# Designing a two-helix binder against a putative pterin-4-alpha-carbinolamine dehydratase

The target is a putative pterin-4-alpha-carbinolamine dehydratase from Streptosporangiales, possibly one domain of a longer protein. The binder is a 67-residue minibinder.

Target sequence: MRHRELLRRPGSGGGVTGPKGRGAPLTDDEVAAALRALPRWSGDRSGLRRTLLLPQENLLAIRRALDQLKITYGRQPQLHDTPDGLTLLVRTVAVSAVTSLDLELARRVDELIDEIGRS

Starting binder sequence: SREEALRRLRRELRREIRHIVEFARLAIDIIRRSGDEEERREARLELIFFIADTLDDMRRKIEEVLQ

Here is the predicted structure of the unmutated complex.
């Protein structure tokens, strides 16, 4: 047994190193599990998406509340206008993936939208 | 013991600082190299948020041990 495994590859994902902890990219399984608790959101490891099909006045109220969330919390989703409404996109650009910070942002966005709908 | 708790706190704080450095390297790389202005702006905002969030977590851990 003389060969060495110098050519062994790191794990199945190809070995790109990134940050650890709260800034770490989530796996496909972790995102799928998290989405079960975020039924208004869809997506995968590359991003979370929620589409709002609401009258313009409701969307304006939501936009103002999201601007306030950026001021008070420090983050807001990316907003994309569509002909039929507004799409919210959440991911961490630095790692091109969903992280646990994105899951927290999605939860806060849901709470904020729910509060607007109750008033 | 208190001595064990302080050693654990020190290790945790060092880990959080390492996480800031790791995240900042990736975010700054995007800020320097991306041709997409929106991508650069988002990376800058994420870096600021990540630092603030991590410092808040560190503060909370310190308070829990030293209260």
């Amino acid at each position: 047994m003389r060969h060495r495994e110098l050519l062994r590859r790191p794990g199945s994902g190809g070995g790109v190193t990134g940050p650890k902890g709260r800034g770490a990219p989530l796996t496909d399984d972790e995102v799928a599990a998290a989405l079960r608790a975020l039924p208004r959101w869809s997506g995968d490891r590359s991003g979370l998406r929620r589409t709002l099909l609401l009258p313009q006045e409701n969307l304006l109220a939501i936009r103002r509340a999201l601007d306030q969330l950026k001021i008070t919390y420090g983050r807001q989703p990316q907003l994309h206008d569509t002909p039929d409404g507004l799409t919210l996109l959440v991911r961490t650009v630095a790692v091109s993936a969903v992280t646990s910070l994105d899951l927290e942002l999605a939860r806060r966005v849901d709470e904020l939208i729910d509060e607007i709908g109750r008033s | 013991s208190r001595e064990e708790a302080l050693r654990r706190l020190r290790r945790e704080l060092r880990r959080e600082i390492r996480h800031i450095v790791e995240f900042a390297r990736l975010a700054i790389d995007i800020i320097r190299r991306s041709g997409d202005e929106e991508e650069r702006r988002e990376a800058r905002l994420e870096l600021i948020f990540f630092i603030a969030d991590t410092l808040d977590d560190m503060r909370r851990k310190i308070e829990e041990v030293l209260q």

Structures and binding outcomes here are all computed, not measured.

Two binder helices lie against the target. On helix 1, His19, Phe23, Leu26 and Ile30 face the target's loops around Pro19 to Gly23 and Thr92 to Val95. On helix 2, Phe49 and Phe50 reach the target's Leu101, with Phe49 also covering Tyr73, Gly74 and Arg75. Glu46 hydrogen-bonds through its side chain to the backbone of the target's Val93 and Ala94. Asp53 and Asp57 form salt bridges with the target's Arg22, and Thr54 hydrogen-bonds to it. This design is the first current lead, and each step is compared with the lead of its moment.

## F23I with E46T

Problem: Should F23I and E46T, one change on each helix, go into the affinity-maturation round?

Solution: No; together they are predicted to undermine binding badly, and the current lead stays. Phe23 packs against the target's Gly23, Thr92 and Ala94, while Glu46 holds the backbone of Val93 and Ala94. With both replaced, the model finds no dependable placement. Both new side chains are smaller, which may leave the contact too thin, but the step can't say which change matters more.

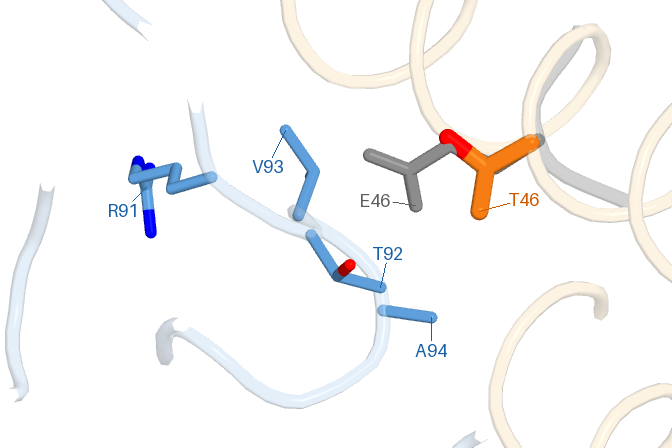
Close-up of E46T laid onto the earlier design's pose, with the old side chain gray, the new one orange and the target's Arg91, Thr92, Val93 and Ala94 blue. Only one of the repeated predictions is pictured each time, with dashes for its possible hydrogen bonds; the description keeps to bonds found in a majority of the models.

## E42L

Problem: Is E42L, on helix 2, likely to strengthen binding?

Solution: No, it probably weakens it a great deal, by prediction, so the current lead stays. Glu42 packs against the target's Val93. Leucine looks a natural partner for valine, yet the modelled complex loses any reliable arrangement. The contacts don't explain why.

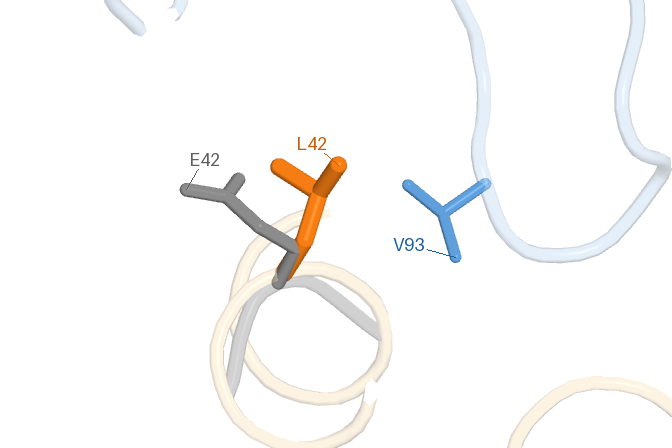
Close-up of E42L laid onto the earlier design's pose, with the target's Val93.

## H19G

Problem: Can you tell me whether H19G, on helix 1, improves or worsens binding to the target?

Solution: It worsens it, by a plain margin in the prediction, and the current lead is kept. His19 packs on the target's Lys20; glycine makes no lasting contact. The binder shifts: Phe23 and Leu26 gain the target's Val95 and Ala27 gains Ala94, but Phe49 loses Leu101. Glycine has no side chain to cover Lys20, which probably contributes.

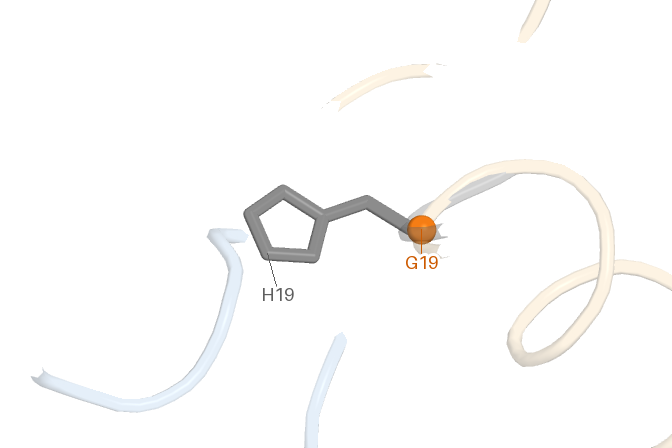
Close-up of H19G with the old binder laid onto the new pose, where no target residue is close enough to be drawn.

## D53L

Problem: Would ordering D53L, on helix 2, give me a better binder than the current lead?

Solution: No, a much worse binder is predicted, and the current lead remains. Asp53 makes a salt bridge with the target's Arg22. Leu53 still packs on that arginine but can't pair with its charge, a likely part of the cost. Phe49 also loses its contact with the target's Gly74.

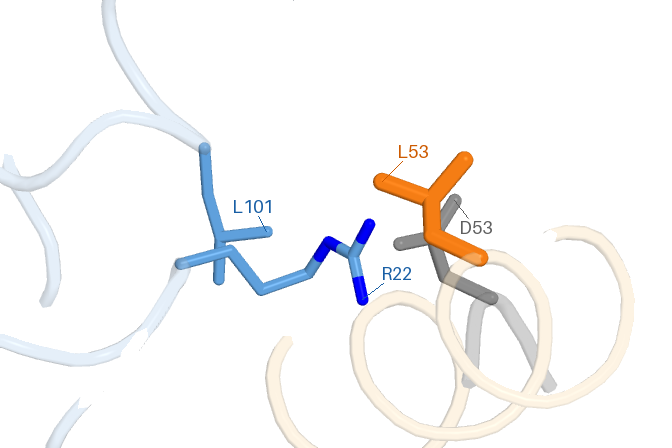
Close-up of D53L, with the target's Arg22 and Leu101.

## E46R

Problem: How's binding affected by E46R, a reversal of charge on helix 2?

Solution: It isn't, really: the prediction is about level, and the current lead is not replaced. Glu46's packing on the target's Thr92 and Val93, and its hydrogen bonds to the backbone of Val93 and Ala94, give way to a salt bridge between Arg46 and the target's Glu104. Arg46 also sits near Arg22, a like charge. The binder adopts a different pose, so this is another way of sitting on the target, not a simple swap. The new salt bridge may offset what is lost.

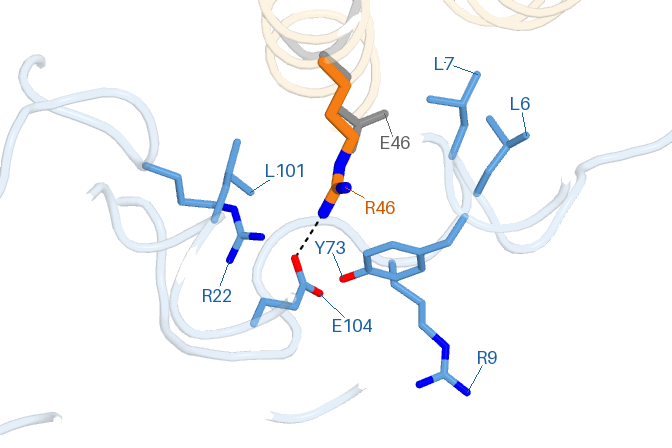
Close-up of E46R with the old binder laid onto the new pose, with the target's Leu6, Leu7, Arg9, Arg22, Tyr73, Leu101 and Glu104.

## F23Y

Problem: Summarise the binding consequence of the F23Y variant, a change on helix 1, for the target.

Solution: Greatly reduced binding, as predicted, so the current lead stands. Phe23 packs on the target's Gly23, Thr92 and Ala94. Tyrosine keeps the ring and adds a hydroxyl, yet no trustworthy pose emerges. That extra polar group may be poorly accommodated here.

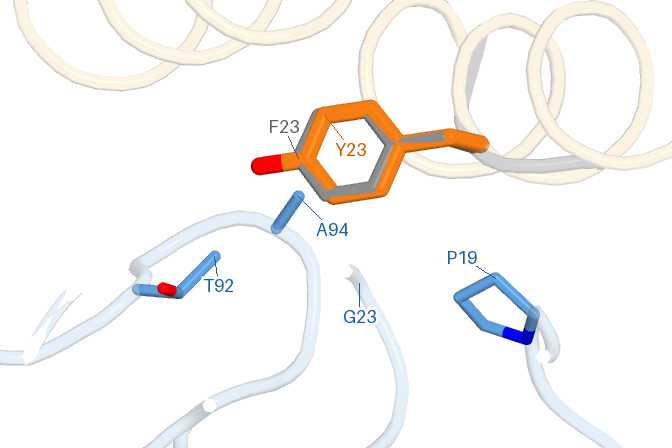
Close-up of F23Y laid onto the earlier design's pose, with the target's Pro19, Gly23, Thr92 and Ala94.

## F49E

Problem: Should F49E, on helix 2, go into the affinity-maturation round?

Solution: No; it is expected to undermine binding severely, and the current lead holds. Phe49 spans the target's Tyr73, Gly74, Arg75 and Leu101. With glutamate there, the model can't settle on a position. A charged side chain is probably a poor replacement for a ring packed against Tyr73 and Leu101.

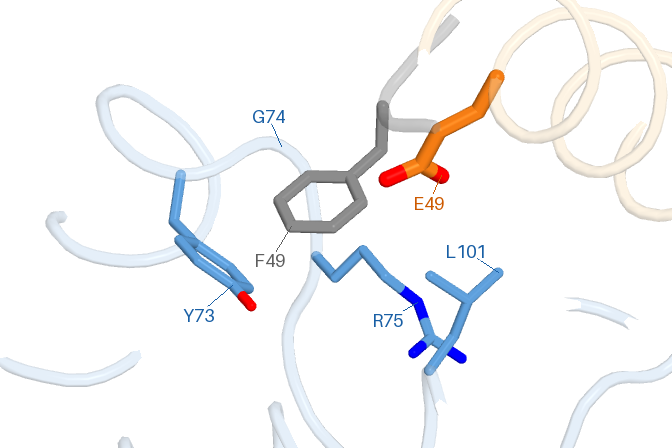
Close-up of F49E, with the target's Tyr73, Gly74, Arg75 and Leu101.

## E22D

Problem: Is E22D, which shortens an acidic side chain on helix 1, likely to strengthen binding?

Solution: No, it probably weakens it, by a plain predicted margin, and the current lead stays. Glu22 only grazes the target's Gly18, Pro19 and Lys20, and Asp22 has no stable contact. The pose moves, costing Phe49 its contact with Arg75 and Thr54 its hydrogen bond to Arg22. The shorter reach of aspartate may be involved.

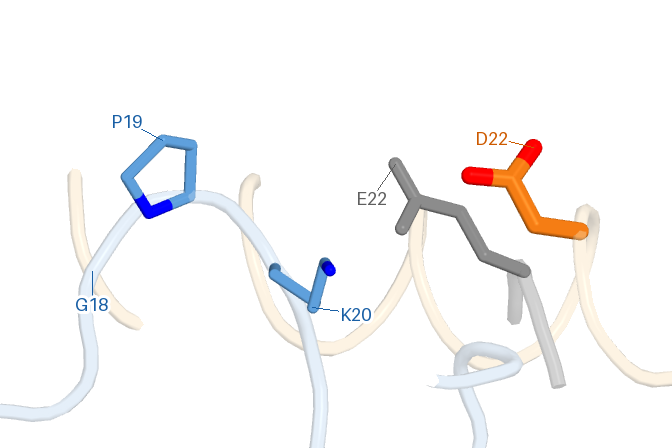
Close-up of E22D, with the target's Gly18, Pro19 and Lys20.

## D53Y

Problem: Can you tell me whether D53Y, on helix 2, improves or worsens binding to the target?

Solution: It improves it, the prediction says, and D53Y is carried forward in the new current lead. The salt bridge from Asp53 to the target's Arg22 goes. In its place, Tyr53 packs on Arg22, Leu101 and Glu104 and hydrogen-bonds to Glu104. Leucine here kept only the Arg22 packing, so tyrosine's mix of broad ring and polar hydroxyl is a plausible reason for the gain.

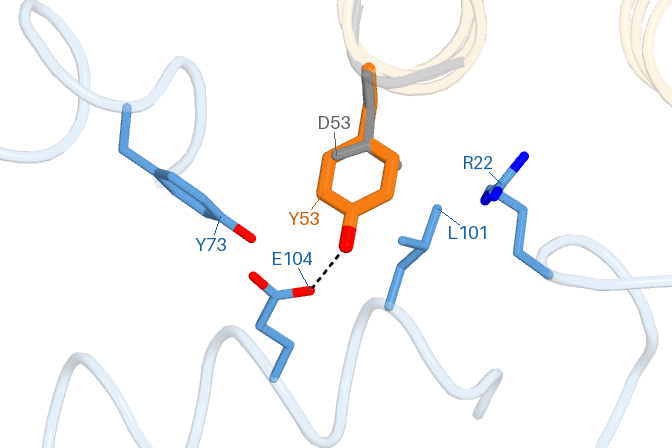
Close-up of D53Y, with the target's Arg22, Tyr73, Leu101 and Glu104.

## E42M with L45E

Problem: Would ordering E42M and L45E, both on helix 2, give me a better binder than the current lead?

Solution: Yes, a better binder is predicted, and both changes join the current lead. Glu42 touches the target's Val93; Met42 packs on Val93 and Gln78. Leu45 only brushes the target's Lys70, whereas Glu45 forms a salt bridge with it. Opposite charges suit that second site, though the step doesn't separate the two contributions.

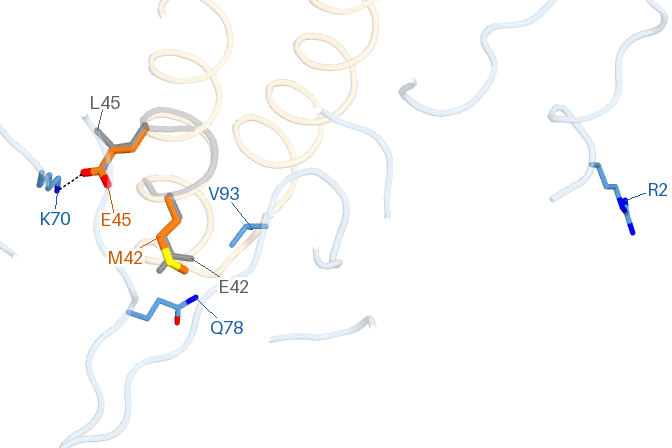
Close-up of E42M and L45E, with the target's Arg2, Lys70, Gln78 and Val93.

## A27G with E46S

Problem: How's binding affected by A27G on helix 1 together with E46S on helix 2?

Solution: Negatively, and by a large predicted margin; the current lead is unchanged. Residue 27 has only a marginal contact with the target's Ala94 before and after. Glu46's packing and backbone hydrogen bonds are replaced by Ser46's faint touches on Arg75, Arg91 and Thr92. Gains by His19, Glu45 and Phe49 elsewhere don't rescue the design, and Tyr53 loses its hydrogen bond to Glu104. Serine's shorter side chain may be part of the problem, but the changes aren't tested apart.

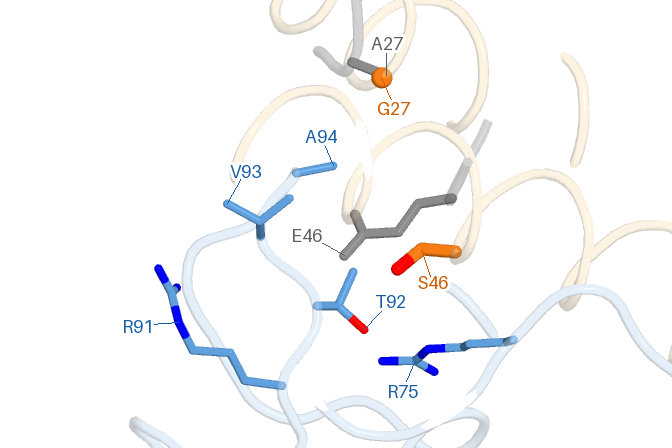
Close-up of E46S and A27G, with the target's Arg75, Arg91, Thr92, Val93 and Ala94.

## E46Y

Problem: Summarise the binding consequence of the E46Y variant, on helix 2, for the target.

Solution: Much reduced binding, according to the prediction, so the current lead stays. Glu46 packs on the target's Thr92 and Val93 and hydrogen-bonds to the backbone of Val93 and Ala94. With tyrosine, no convincing pose is found. The larger, uncharged side chain may not fit where glutamate does.

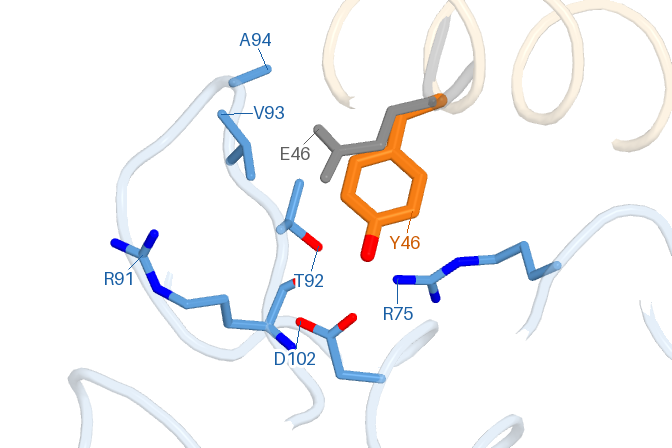
Close-up of E46Y laid onto the earlier design's pose, with the target's Arg75, Arg91, Thr92, Val93, Ala94 and Asp102.

## E22D, on the updated lead

Problem: Should E22D go into the affinity-maturation round now that the lead carries Tyr53, Met42 and Glu45?

Solution: Optional; predicted binding seems unaffected, and the current lead keeps Glu22. Glu22 lightly touches the target's Val16, Gly18, Pro19 and Lys20, and Asp22 only Pro19. The same change looked harmful on the starting design, so its effect depends on the surrounding binder. The contacts alone don't show why.

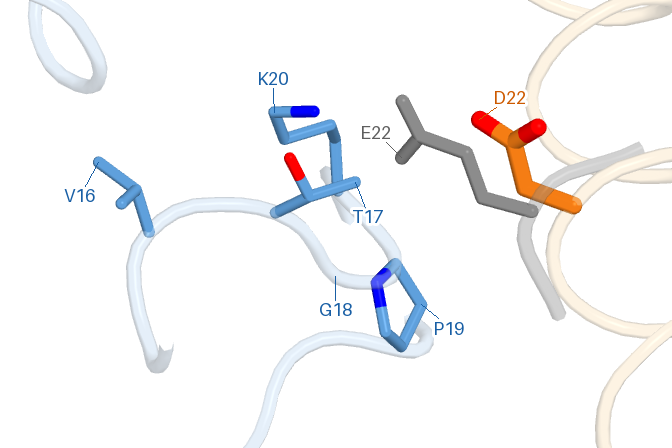
Close-up of E22D, with the target's Val16, Thr17, Gly18, Pro19 and Lys20.

## E16L with F23W

Problem: Is the pair E16L and F23W, both on helix 1, likely to strengthen binding?

Solution: No, it probably weakens it, with a large predicted loss, and the current lead remains. Trp23 keeps Phe23's contacts with the target's Thr92 and Ala94 and adds Pro19 and Gly23. But Leu16 gives up Glu16's salt bridge with Arg22, and Thr54 loses its hydrogen bond to that arginine, though Tyr53 gains one. Losing a charge partner for Arg22 may matter, but the pair can't be untangled.

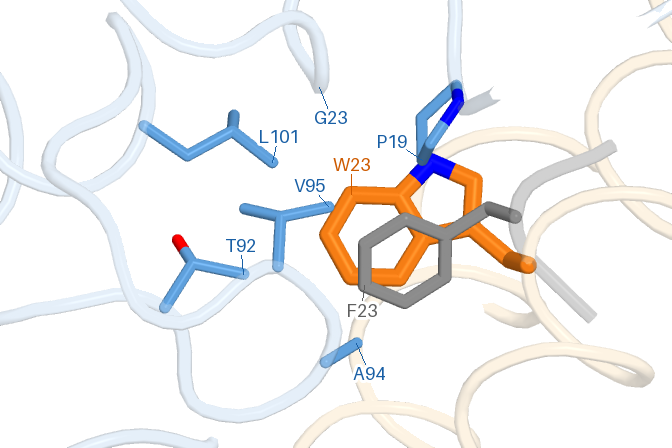
Close-up of F23W, with the target's Pro19, Gly23, Thr92, Ala94, Val95 and Leu101.

## H19D with F50A

Problem: Can you tell me whether H19D on helix 1 plus F50A on helix 2 improves or worsens binding to the target?

Solution: It worsens it, plainly, in the prediction; the current lead is retained. Asp19 still packs on the target's Lys20, as His19 does. Phe50 covers Arg22, Gly23 and Leu101, while Ala50 reaches only Leu101. That lost surface is a likely factor, though H19D can't be cleared of blame.

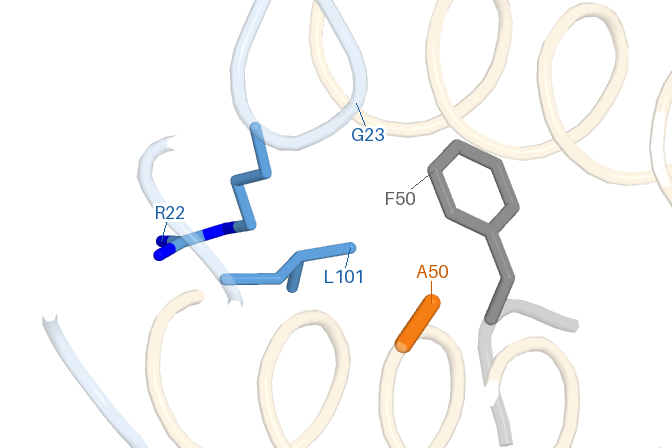
Close-up of F50A, with the target's Arg22, Gly23 and Leu101.

## L26W

Problem: Would ordering L26W, on helix 1, give me a better binder than the current lead?

Solution: Yes, a better binder is predicted, and L26W enters the current lead. Leu26 packs only on the target's Pro19. Trp26 packs on Arg9, Thr17, Gly18, Pro19 and Val95, and His19 gains Gly21. The larger aromatic surface probably accounts for much of the improvement.

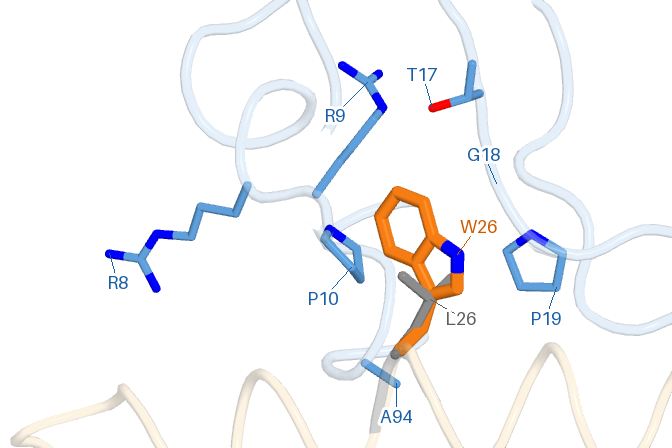
Close-up of L26W with the old binder laid onto the new pose, with the target's Arg8, Arg9, Pro10, Thr17, Gly18, Pro19 and Ala94.

## What this target wants from a binder

The overall best design carries L26W, E42M, L45E and D53Y, and is predicted to bind far better than the start.

Final binder sequence: SREEALRRLRRELRREIRHIVEFARWAIDIIRRSGDEEERRMAREELIFFIAYTLDDMRRKIEEVLQ

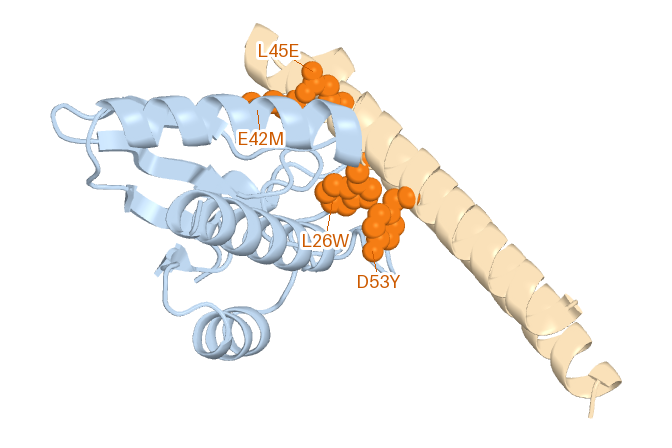
The whole final complex, with the target pale blue, the binder pale orange and the side chains that differ from the start as orange spheres.

The predictions favor broad aromatic side chains where the target offers loops and Leu101. Keep phenylalanine at 49, where glutamate fails, and at 23, where tyrosine fails alone and isoleucine and tryptophan fail in pairs. Phe50 also looks worth keeping, though its alanine test is paired. Tryptophan suits 26, over the Pro19 loop.

At 53, tyrosine is favored over aspartate, and leucine is poor. At 46, glutamate is the safest choice: tyrosine fails, threonine and serine fail in company, and arginine only breaks even in a different pose. Methionine at 42 and glutamate at 45 help as a pair, the latter facing Lys70; leucine at 42 is poor on the starting design.

Acids near the target's Arg22 seem useful, as with Glu16 and Asp57, though neither is tested alone. Avoid glycine at 19, and treat aspartate at 22 as neutral at best. Above all, more contact is not enough: Trp23 gains contacts in a design that is still predicted to do far worse.